# Design review: an antibody Fv against an FeS cluster biogenesis protein

The target was an FeS cluster biogenesis domain-containing protein from Pseudomonadota, possibly a single domain of the full protein.

Target sequence: MTTEAATPTCNIALTDAAQERILDLRDNMHKPAMIRLYVQGGGCSGFEYKIDLAKETDEDDILVQINPYIHIYVDPVSAPYLEGTTIDYEAHTLASRFVFNNPQAKSTCGCGSSFSVE

The site comprised a helix, the loop following it, and a second loop with its flanking strands. The binder was an antibody Fv with a heavy chain (HC) and a light chain (LC).

Starting design: VH: QVQLQQSGPRLVRPSQTLSLTCAISGDSVSNKEFDWSWIRQSPSRGLEWLGRTYYNDEWDNDYAVSVKSRITVNPDTSRNQFTLQLNSVTPEDTALYYCARIDFSKTSLPYILAYWGQGTLVTVSS VL: QSALTQPASVSGSPGQSITISCTGTSSNIGLINTVSWYQQHPDKAPKVLLYEVNERASGVSSRFSGSKSGNTASLTISGLQAEDQADYHCSSLWGDLHFVFGGGTKLTVL

A model of the two together, with the target as the first chain:
Amino acid sequence: MTTEAATPTCNIALTDAAQERILDLRDNMHKPAMIRLYVQGGGCSGFEYKIDLAKETDEDDILVQINPYIHIYVDPVSAPYLEGTTIDYEAHTLASRFVFNNPQAKSTCGCGSSFSVE
Amino acid sequence: QVQLQQSGPRLVRPSQTLSLTCAISGDSVSNKEFDWSWIRQSPSRGLEWLGRTYYNDEWDNDYAVSVKSRITVNPDTSRNQFTLQLNSVTPEDTALYYCARIDFSKTSLPYILAYWGQGTLVTVSS
Amino acid sequence: QSALTQPASVSGSPGQSITISCTGTSSNIGLINTVSWYQQHPDKAPKVLLYEVNERASGVSSRFSGSKSGNTASLTISGLQAEDQADYHCSSLWGDLHFVFGGGTKLTVL
């Protein structure tokens, strides 16, 4: 039984634009960027995606190593909602934000599933 | 022009501590744009990265898993150098040791070993 | 054991092209583009030739080129010259920006 216990996984992808923005946000370029990705209740569709720099991790976090430069941490409760999501970054003259393209999403309020970072 | 000059003993007895120094000219060990590292080379294992030290508002270290329990890399800002200490050596630690600077690009890519010291052959033997 | 696998030796004649392979895993080569190549002449420290699979370091001849397919990176040297006789090491990054190396390839120019 215990030998077949799977490590929880979450398939997350980043576009080049998202990767570039995440690397720009680091305050310590000597280490991989540590990013926390999660969902919260709220927003137009009942859930809202969140992306932050991670300061701490929990033992049951799911680690998604995009590459040696970017590590994403996802809590087990959020992971099912994020599975298969591609994260992009849109730079606009008035606002720039991360955009979450999730094939599981049934509806959105335009960019209601997106998180804007200024 | 950056240069790395190594010094230290070439013979160390088993169970003792291997200590090497890398003196830097043309740059500062406290420059936030670089990591300062040690690498060794042996016929049986080839090139092996050992660890690094760097300054980003405070000093920090990162070590290869294989040596993490025995290694320390220390900066010395007053002499503009950094040192390698490897404790409890055995004959399997016999190798040609290099110090090197790790360079970043504009986006912290590439992460490469750009400048190397001249190398110091250290023999661990009774 | 080296984390990346290279042939122990390759040889070529002046003017020919040769290729040195470097095979790893999906996590250190296949899914990421962090492969670098270093040239090491006898009794000298290694010198970076290529980084990010195919980018040449400053001052490196265009005779040196790099590519990647699946979990194998390749260094190609065209127009082989006597001074190309050296050891060649591949490396990649993994985990928390740790370096891993191939075992090295001795290139002999005949």

Numbering runs sequentially along each chain. Binder residues carry an HC or LC prefix, and unprefixed residues belong to the target, whose two loops spanned R26 to P32 and Q65 to Y69. Each round modified the current lead, initially the starting design. All structures and binding outcomes were computational estimates, and none was measured.

## 1. HC D35→H and HC Y55→L

Predicted affinity decreased sharply with HC D35→H and HC Y55→L, and both were discarded. In CDR-H1, HC D35 had hydrogen-bonded to H30 and rested against it, while HC Y55 in CDR-H2 only grazed that residue. The variant could not be placed reliably, so its contacts were unknown. Losing the histidine's acidic partner was a plausible cause, though neither edit was tested alone.

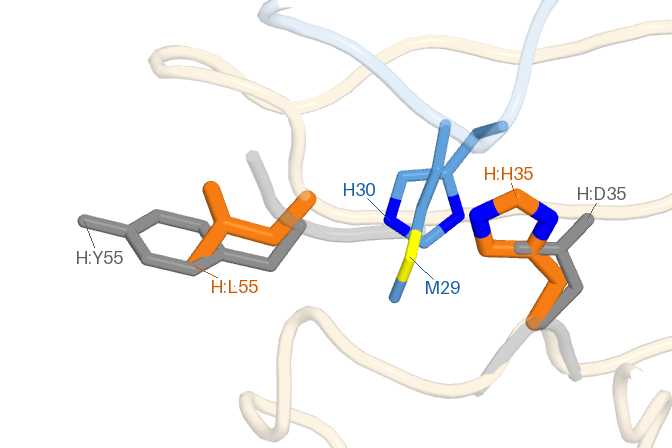
HC D35→H and HC Y55→L are overlaid on the earlier pose near M29 and H30, with old side chains gray, new ones orange and target residues blue. Throughout, dashed lines are the polar contacts of just the one model drawn; the description keeps to bonds found in a majority of the models.

## 2. HC L109→F and LC I32→M

HC L109→F and LC I32→M left predicted binding essentially unchanged and were not kept. The CDR-H3 phenylalanine lay against Y69 as leucine had, and the CDR-L1 methionine covered N67 and P68 as isoleucine had. Added CDR-H3 contacts with R26 and Y69 brought no evident benefit.

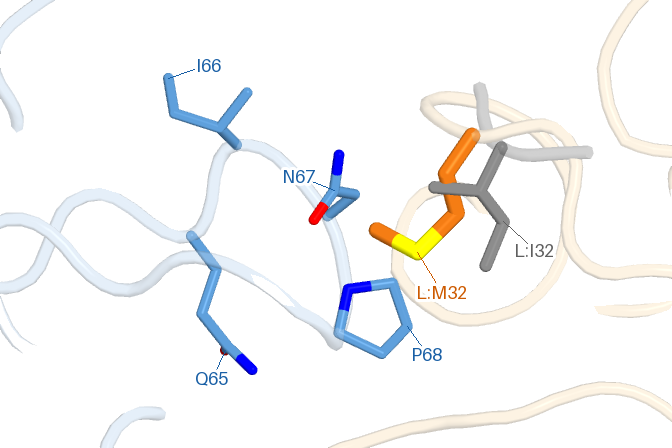
LC I32→M is shown beside Q65, I66, N67 and P68.

## 3. HC F34→V and LC G95→W

With HC F34→V and LC G95→W, predicted affinity increased, and the variant became the current lead. The CDR-L3 glycine had scarcely reached the target, whereas tryptophan spread across Q65, N67, P68 and H71. HC position 34 stayed at the fringe of H30. A broad ring covering previously unused surface seemed the likelier source of the gain, although the edits were not separated.

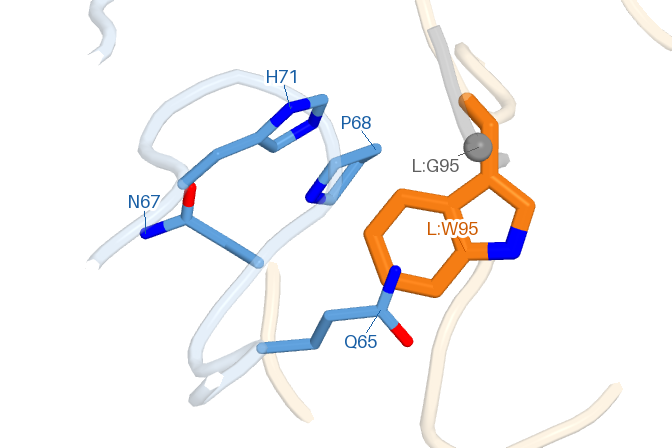
LC G95→W is shown with Q65, N67, P68 and H71.

## 4. HC P110→S and LC S27→A

Combining HC P110→S with LC S27→A made little difference to predicted binding, so the current lead stood. The CDR-H3 proline had brushed M29 and H30, and serine made no lasting contact. LC position 27 remained marginal to P68. Other contacts shifted, with HC L109 gaining a backbone hydrogen bond to Y69 and HC S108 losing one to R26, and these changes may have offset each other.

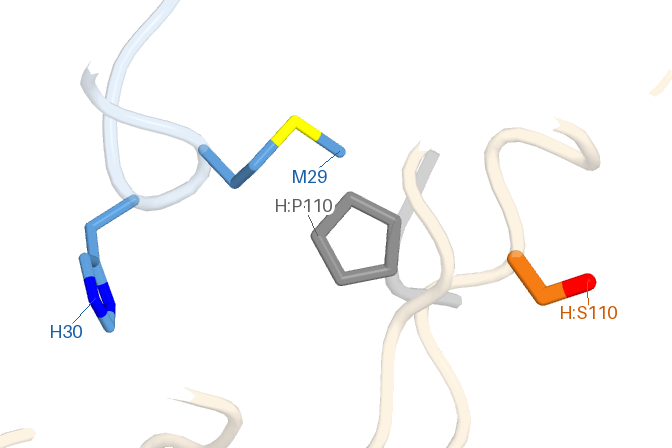
HC P110→S appears near M29 and H30.

## 5. HC Y54→H and LC L97→V

Predicted binding was reduced by HC Y54→H and LC L97→V, and neither was retained. The CDR-H2 tyrosine had contacted H30 and K31, but histidine reached only H30. In CDR-L3, valine kept leucine's contacts with P32 and Y69 while also losing K31. The smaller side chains probably left this loop less well covered, which a new salt bridge from HC D62 to K31 apparently could not offset.

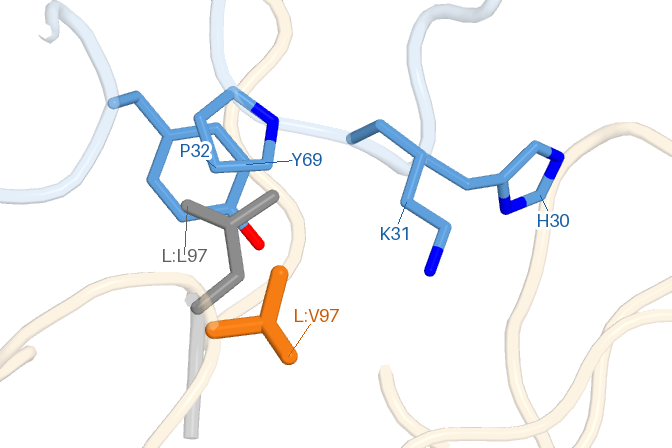
LC L97→V is drawn with H30, K31, P32 and Y69.

## 6. LC I32→G

The single edit LC I32→G improved predicted binding and was carried forward. Isoleucine had leaned on P68 and Y69, whereas glycine formed a backbone-to-backbone hydrogen bond with I66. Neighboring LC L31 gained contact with Q65, and several HC hydrogen bonds rearranged. Removing the side chain probably let CDR-L1 approach closely enough to pair with the target's main chain.

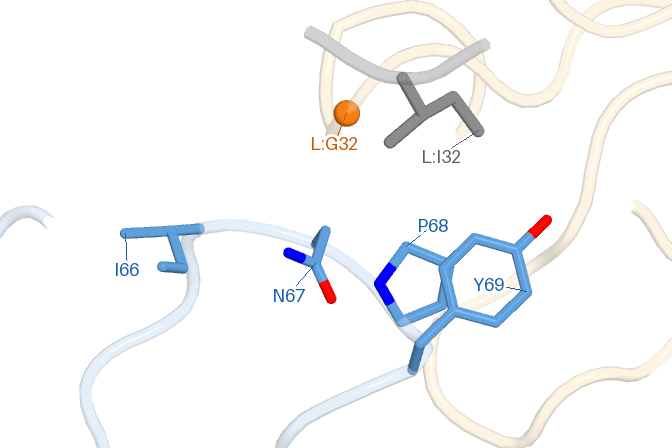
LC I32→G appears alongside I66, N67, P68 and Y69.

## 7. HC L109→Y and LC G32→L

After HC L109→Y and LC G32→L, predicted affinity decreased, and the pair was dropped. Tyrosine preserved the contacts that HC L109 had made with L23 and Y69. The new LC leucine lay against N67, P68 and Y69, but the hydrogen bond to I66 disappeared and LC L31 lost Q65 and I66. Renewed bulk at LC position 32 was the likelier cause, consistent with round 6.

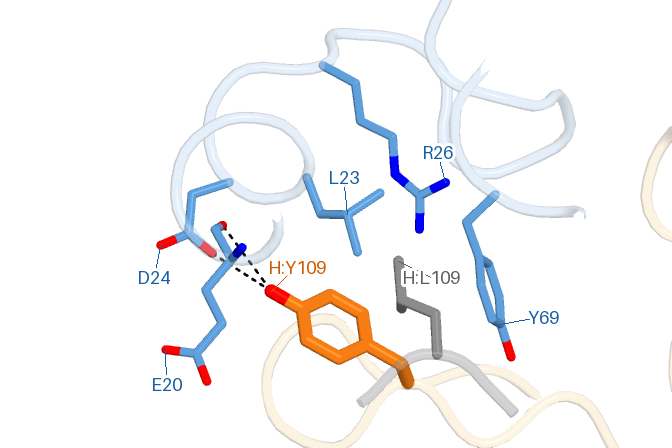
HC L109→Y is shown among E20, L23, D24, R26 and Y69.

## 8. LC L97→F

On its own, LC L97→F reduced predicted binding, so leucine stayed. Phenylalanine still reached K31, P32 and Y69 but exchanged P68 for H30, while HC Y111 lost its hydrogen bond to the H30 backbone. Taken with round 5, this suggested that the space between the two target loops suited leucine better than an aromatic ring or, less certainly, a shorter valine.

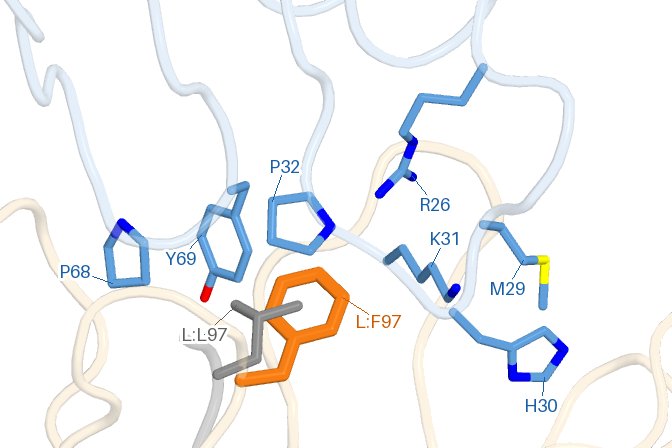
LC L97→F is drawn with surrounding residues including H30, K31, P32, P68 and Y69.

## 9. HC N56→V and HC D60→N

Predicted binding held about level with HC N56→V and HC D60→N, which were not adopted. In CDR-H2, valine sat against N28 and H30 as asparagine had, and neutralizing HC D60 removed its salt bridge to K31. That charge pair seemed to contribute little, as is common when water competes for both partners.

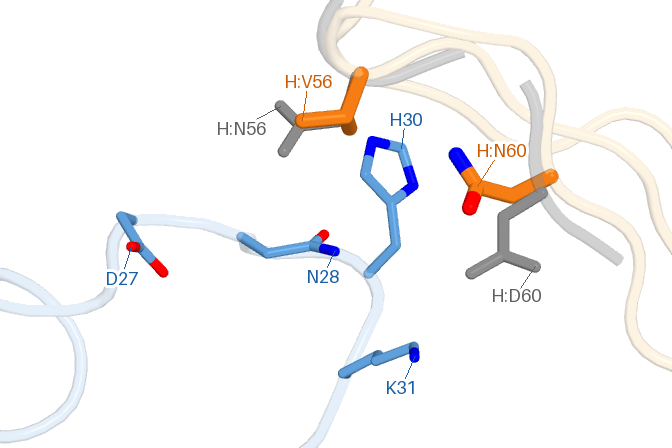
HC N56→V and HC D60→N appear with D27, N28, H30 and K31.

## 10. HC F104→L and HC P110→Y

HC F104→L and HC P110→Y together increased predicted affinity, and both entered the current lead. Leucine kept phenylalanine's contact with M29 but lost H30. Proline had skimmed Y69, and tyrosine had no persistent target partner, so direct contacts did not explain the gain. Elsewhere, HC E33 met M29, HC R52 hydrogen-bonded to the H30 backbone, and the HC S105 backbone bonded to R26. Replacing the rigid proline may have reshaped CDR-H3, although serine had brought no gain in round 4, in a different background.

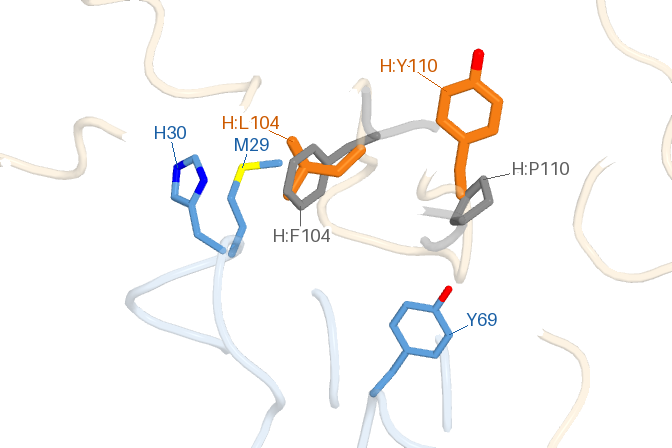
HC F104→L and HC P110→Y are shown near M29, H30 and Y69.

## 11. HC L104→F

The reversal HC L104→F left predicted binding about the same, and the current lead kept leucine. Phenylalanine regained H30 alongside M29, while the bond from HC S105 to R26 was lost. Since either residue served here, the gain in round 10 most likely came from HC P110→Y.

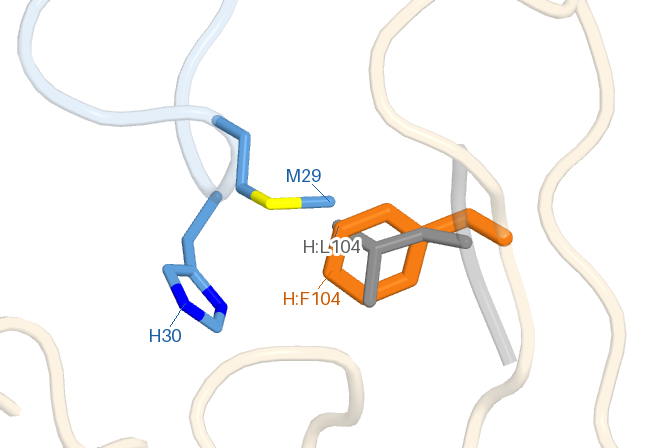
HC L104→F is drawn beside M29 and H30.

## 12. HC L109→Q

Predicted affinity hardly moved with HC L109→Q, and the edit was set aside. Leucine had contacted Q19 and Y69, with a backbone hydrogen bond to the latter. Glutamine stayed against Y69 and hydrogen-bonded to Q19 instead. LC E52 gained a bond to Y69, while CDR-H3 lost a salt bridge to D24 and contact with E20, suggesting a roughly even trade.

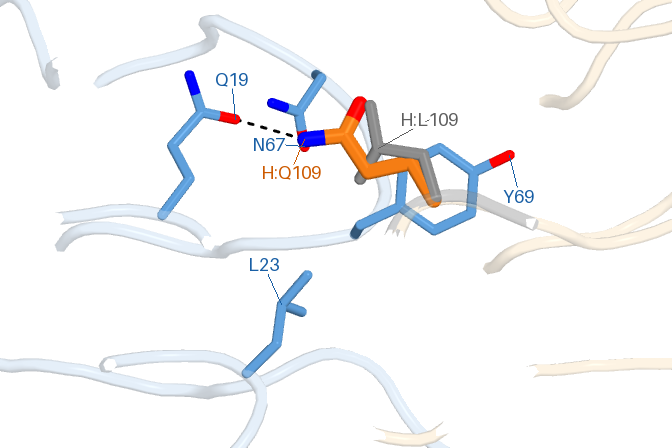
HC L109→Q appears with Q19, L23, N67 and Y69.

## 13. HC N56→D and LC L31→I

Pairing HC N56→D with LC L31→I reduced predicted binding, and neither advanced. Aspartate stayed against N28 and H30 but lacked the amide donor with which asparagine could bond to the D27 backbone. LC L31 had spanned Q65 through P68, whereas isoleucine, which branches closer to the backbone, reached only Q65 and N67. Either loss could have mattered.

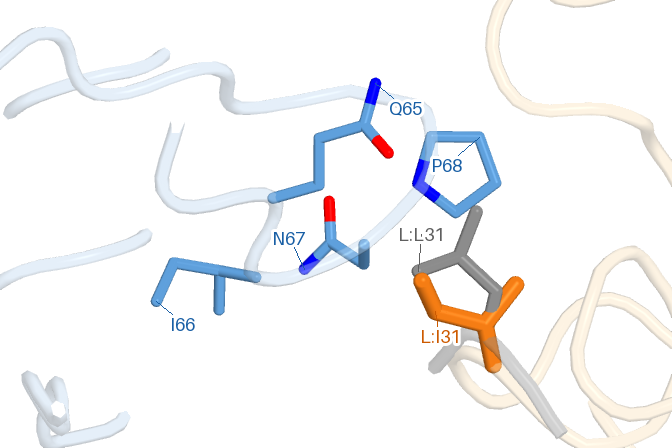
LC L31→I is shown next to Q65, I66, N67 and P68.

## 14. HC R52→T

HC R52→T produced no appreciable change in predicted binding, and arginine was retained. Threonine made no stable target contact, giving up arginine's hydrogen bond to the H30 backbone. That bond was apparently dispensable, or was balanced by a new one between LC E52 and Y69.

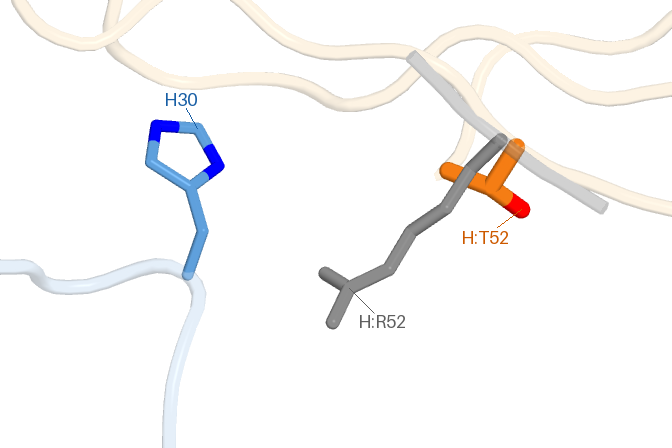
HC R52→T is drawn near H30.

## 15. HC S105→N and LC L31→F

Predicted affinity decreased with HC S105→N and LC L31→F, leaving the current lead in place. Asparagine lost serine's backbone bond to R26 and only brushed R26 and M29. Phenylalanine covered the same stretch as LC L31, but LC W95 lost contact with Q65 and P68. The larger ring may have crowded the tryptophan, though the HC edit could also have been responsible.

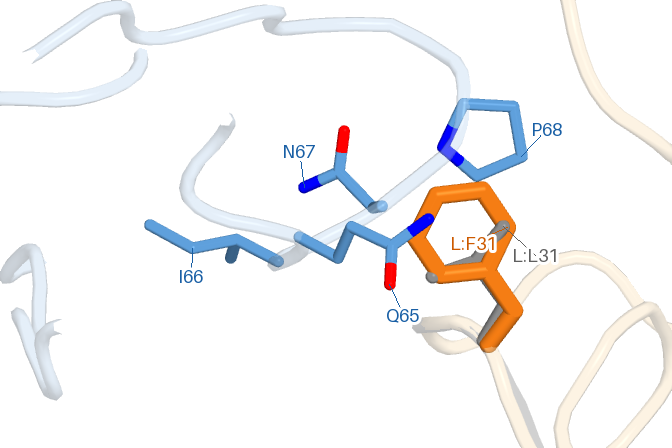
LC L31→F appears beside the segment from Q65 to P68.

## 16. HC R52→S and LC L31→S

With HC R52→S and LC L31→S, predicted binding was reduced, and both were rejected. The HC serine lost the bond to H30, and the LC serine replaced leucine's broad coverage with a hydrogen bond to the I66 backbone. The salt bridge from HC K106 to D24 also disappeared. Because losing arginine had been tolerated in round 14, the LC edit was the more probable cause.

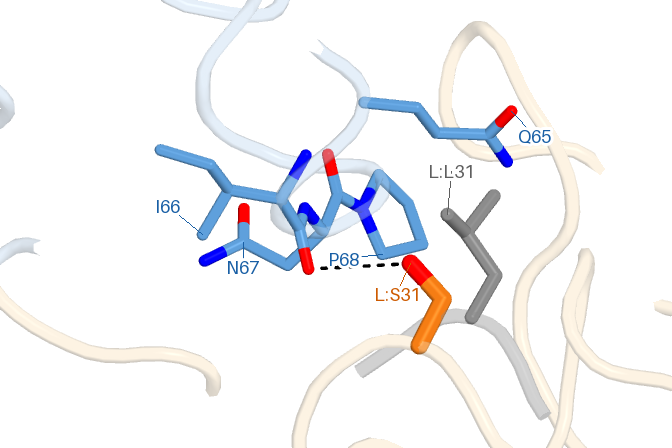
LC L31→S is shown with Q65, I66, N67 and P68.

## Final design and what the target favored

The best design came from round 10, with predicted binding greatly improved over the start. It carried HC F34→V, HC F104→L, HC P110→Y, LC I32→G and LC G95→W.

Final design: VH: QVQLQQSGPRLVRPSQTLSLTCAISGDSVSNKEVDWSWIRQSPSRGLEWLGRTYYNDEWDNDYAVSVKSRITVNPDTSRNQFTLQLNSVTPEDTALYYCARIDLSKTSLYYILAYWGQGTLVTVSS VL: QSALTQPASVSGSPGQSITISCTGTSSNIGLGNTVSWYQQHPDKAPKVLLYEVNERASGVSSRFSGSKSGNTASLTISGLQAEDQADYHCSSLWWDLHFVFGGGTKLTVL

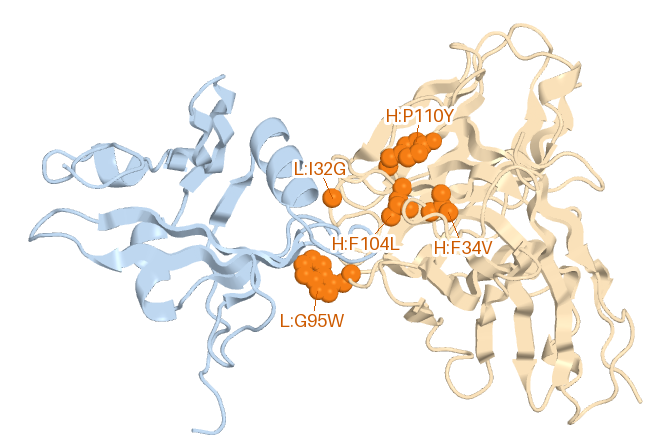
The final complex is shown with the target pale blue, the binder pale orange and side chains that differ from the start as orange spheres.

Around the Q65 to Y69 loop, the predictions favored a closely fitted LC. Glycine at LC 32 allowed backbone pairing with I66, and leucine at LC 97 bridged P32, P68 and Y69. Paired edits also supported leucine at LC 31 and tryptophan at LC 95, which in the final model extended to L63 and made a backbone hydrogen bond to H71.

On the HC side, the predictions favored tyrosine at HC 110, probably through an indirect effect on CDR-H3. They also supported keeping HC D35, HC Y54 and HC S105 around H30 and R26, though only through paired edits. HC 104 accepted leucine or phenylalanine, HC 109 accepted glutamine, and HC 52 accepted threonine.

The changes that the predictions argued against were bulk at LC 32, an aromatic ring at LC 97 and, more tentatively, replacing LC L31, shortening LC L97 or disturbing the aspartate beside H30.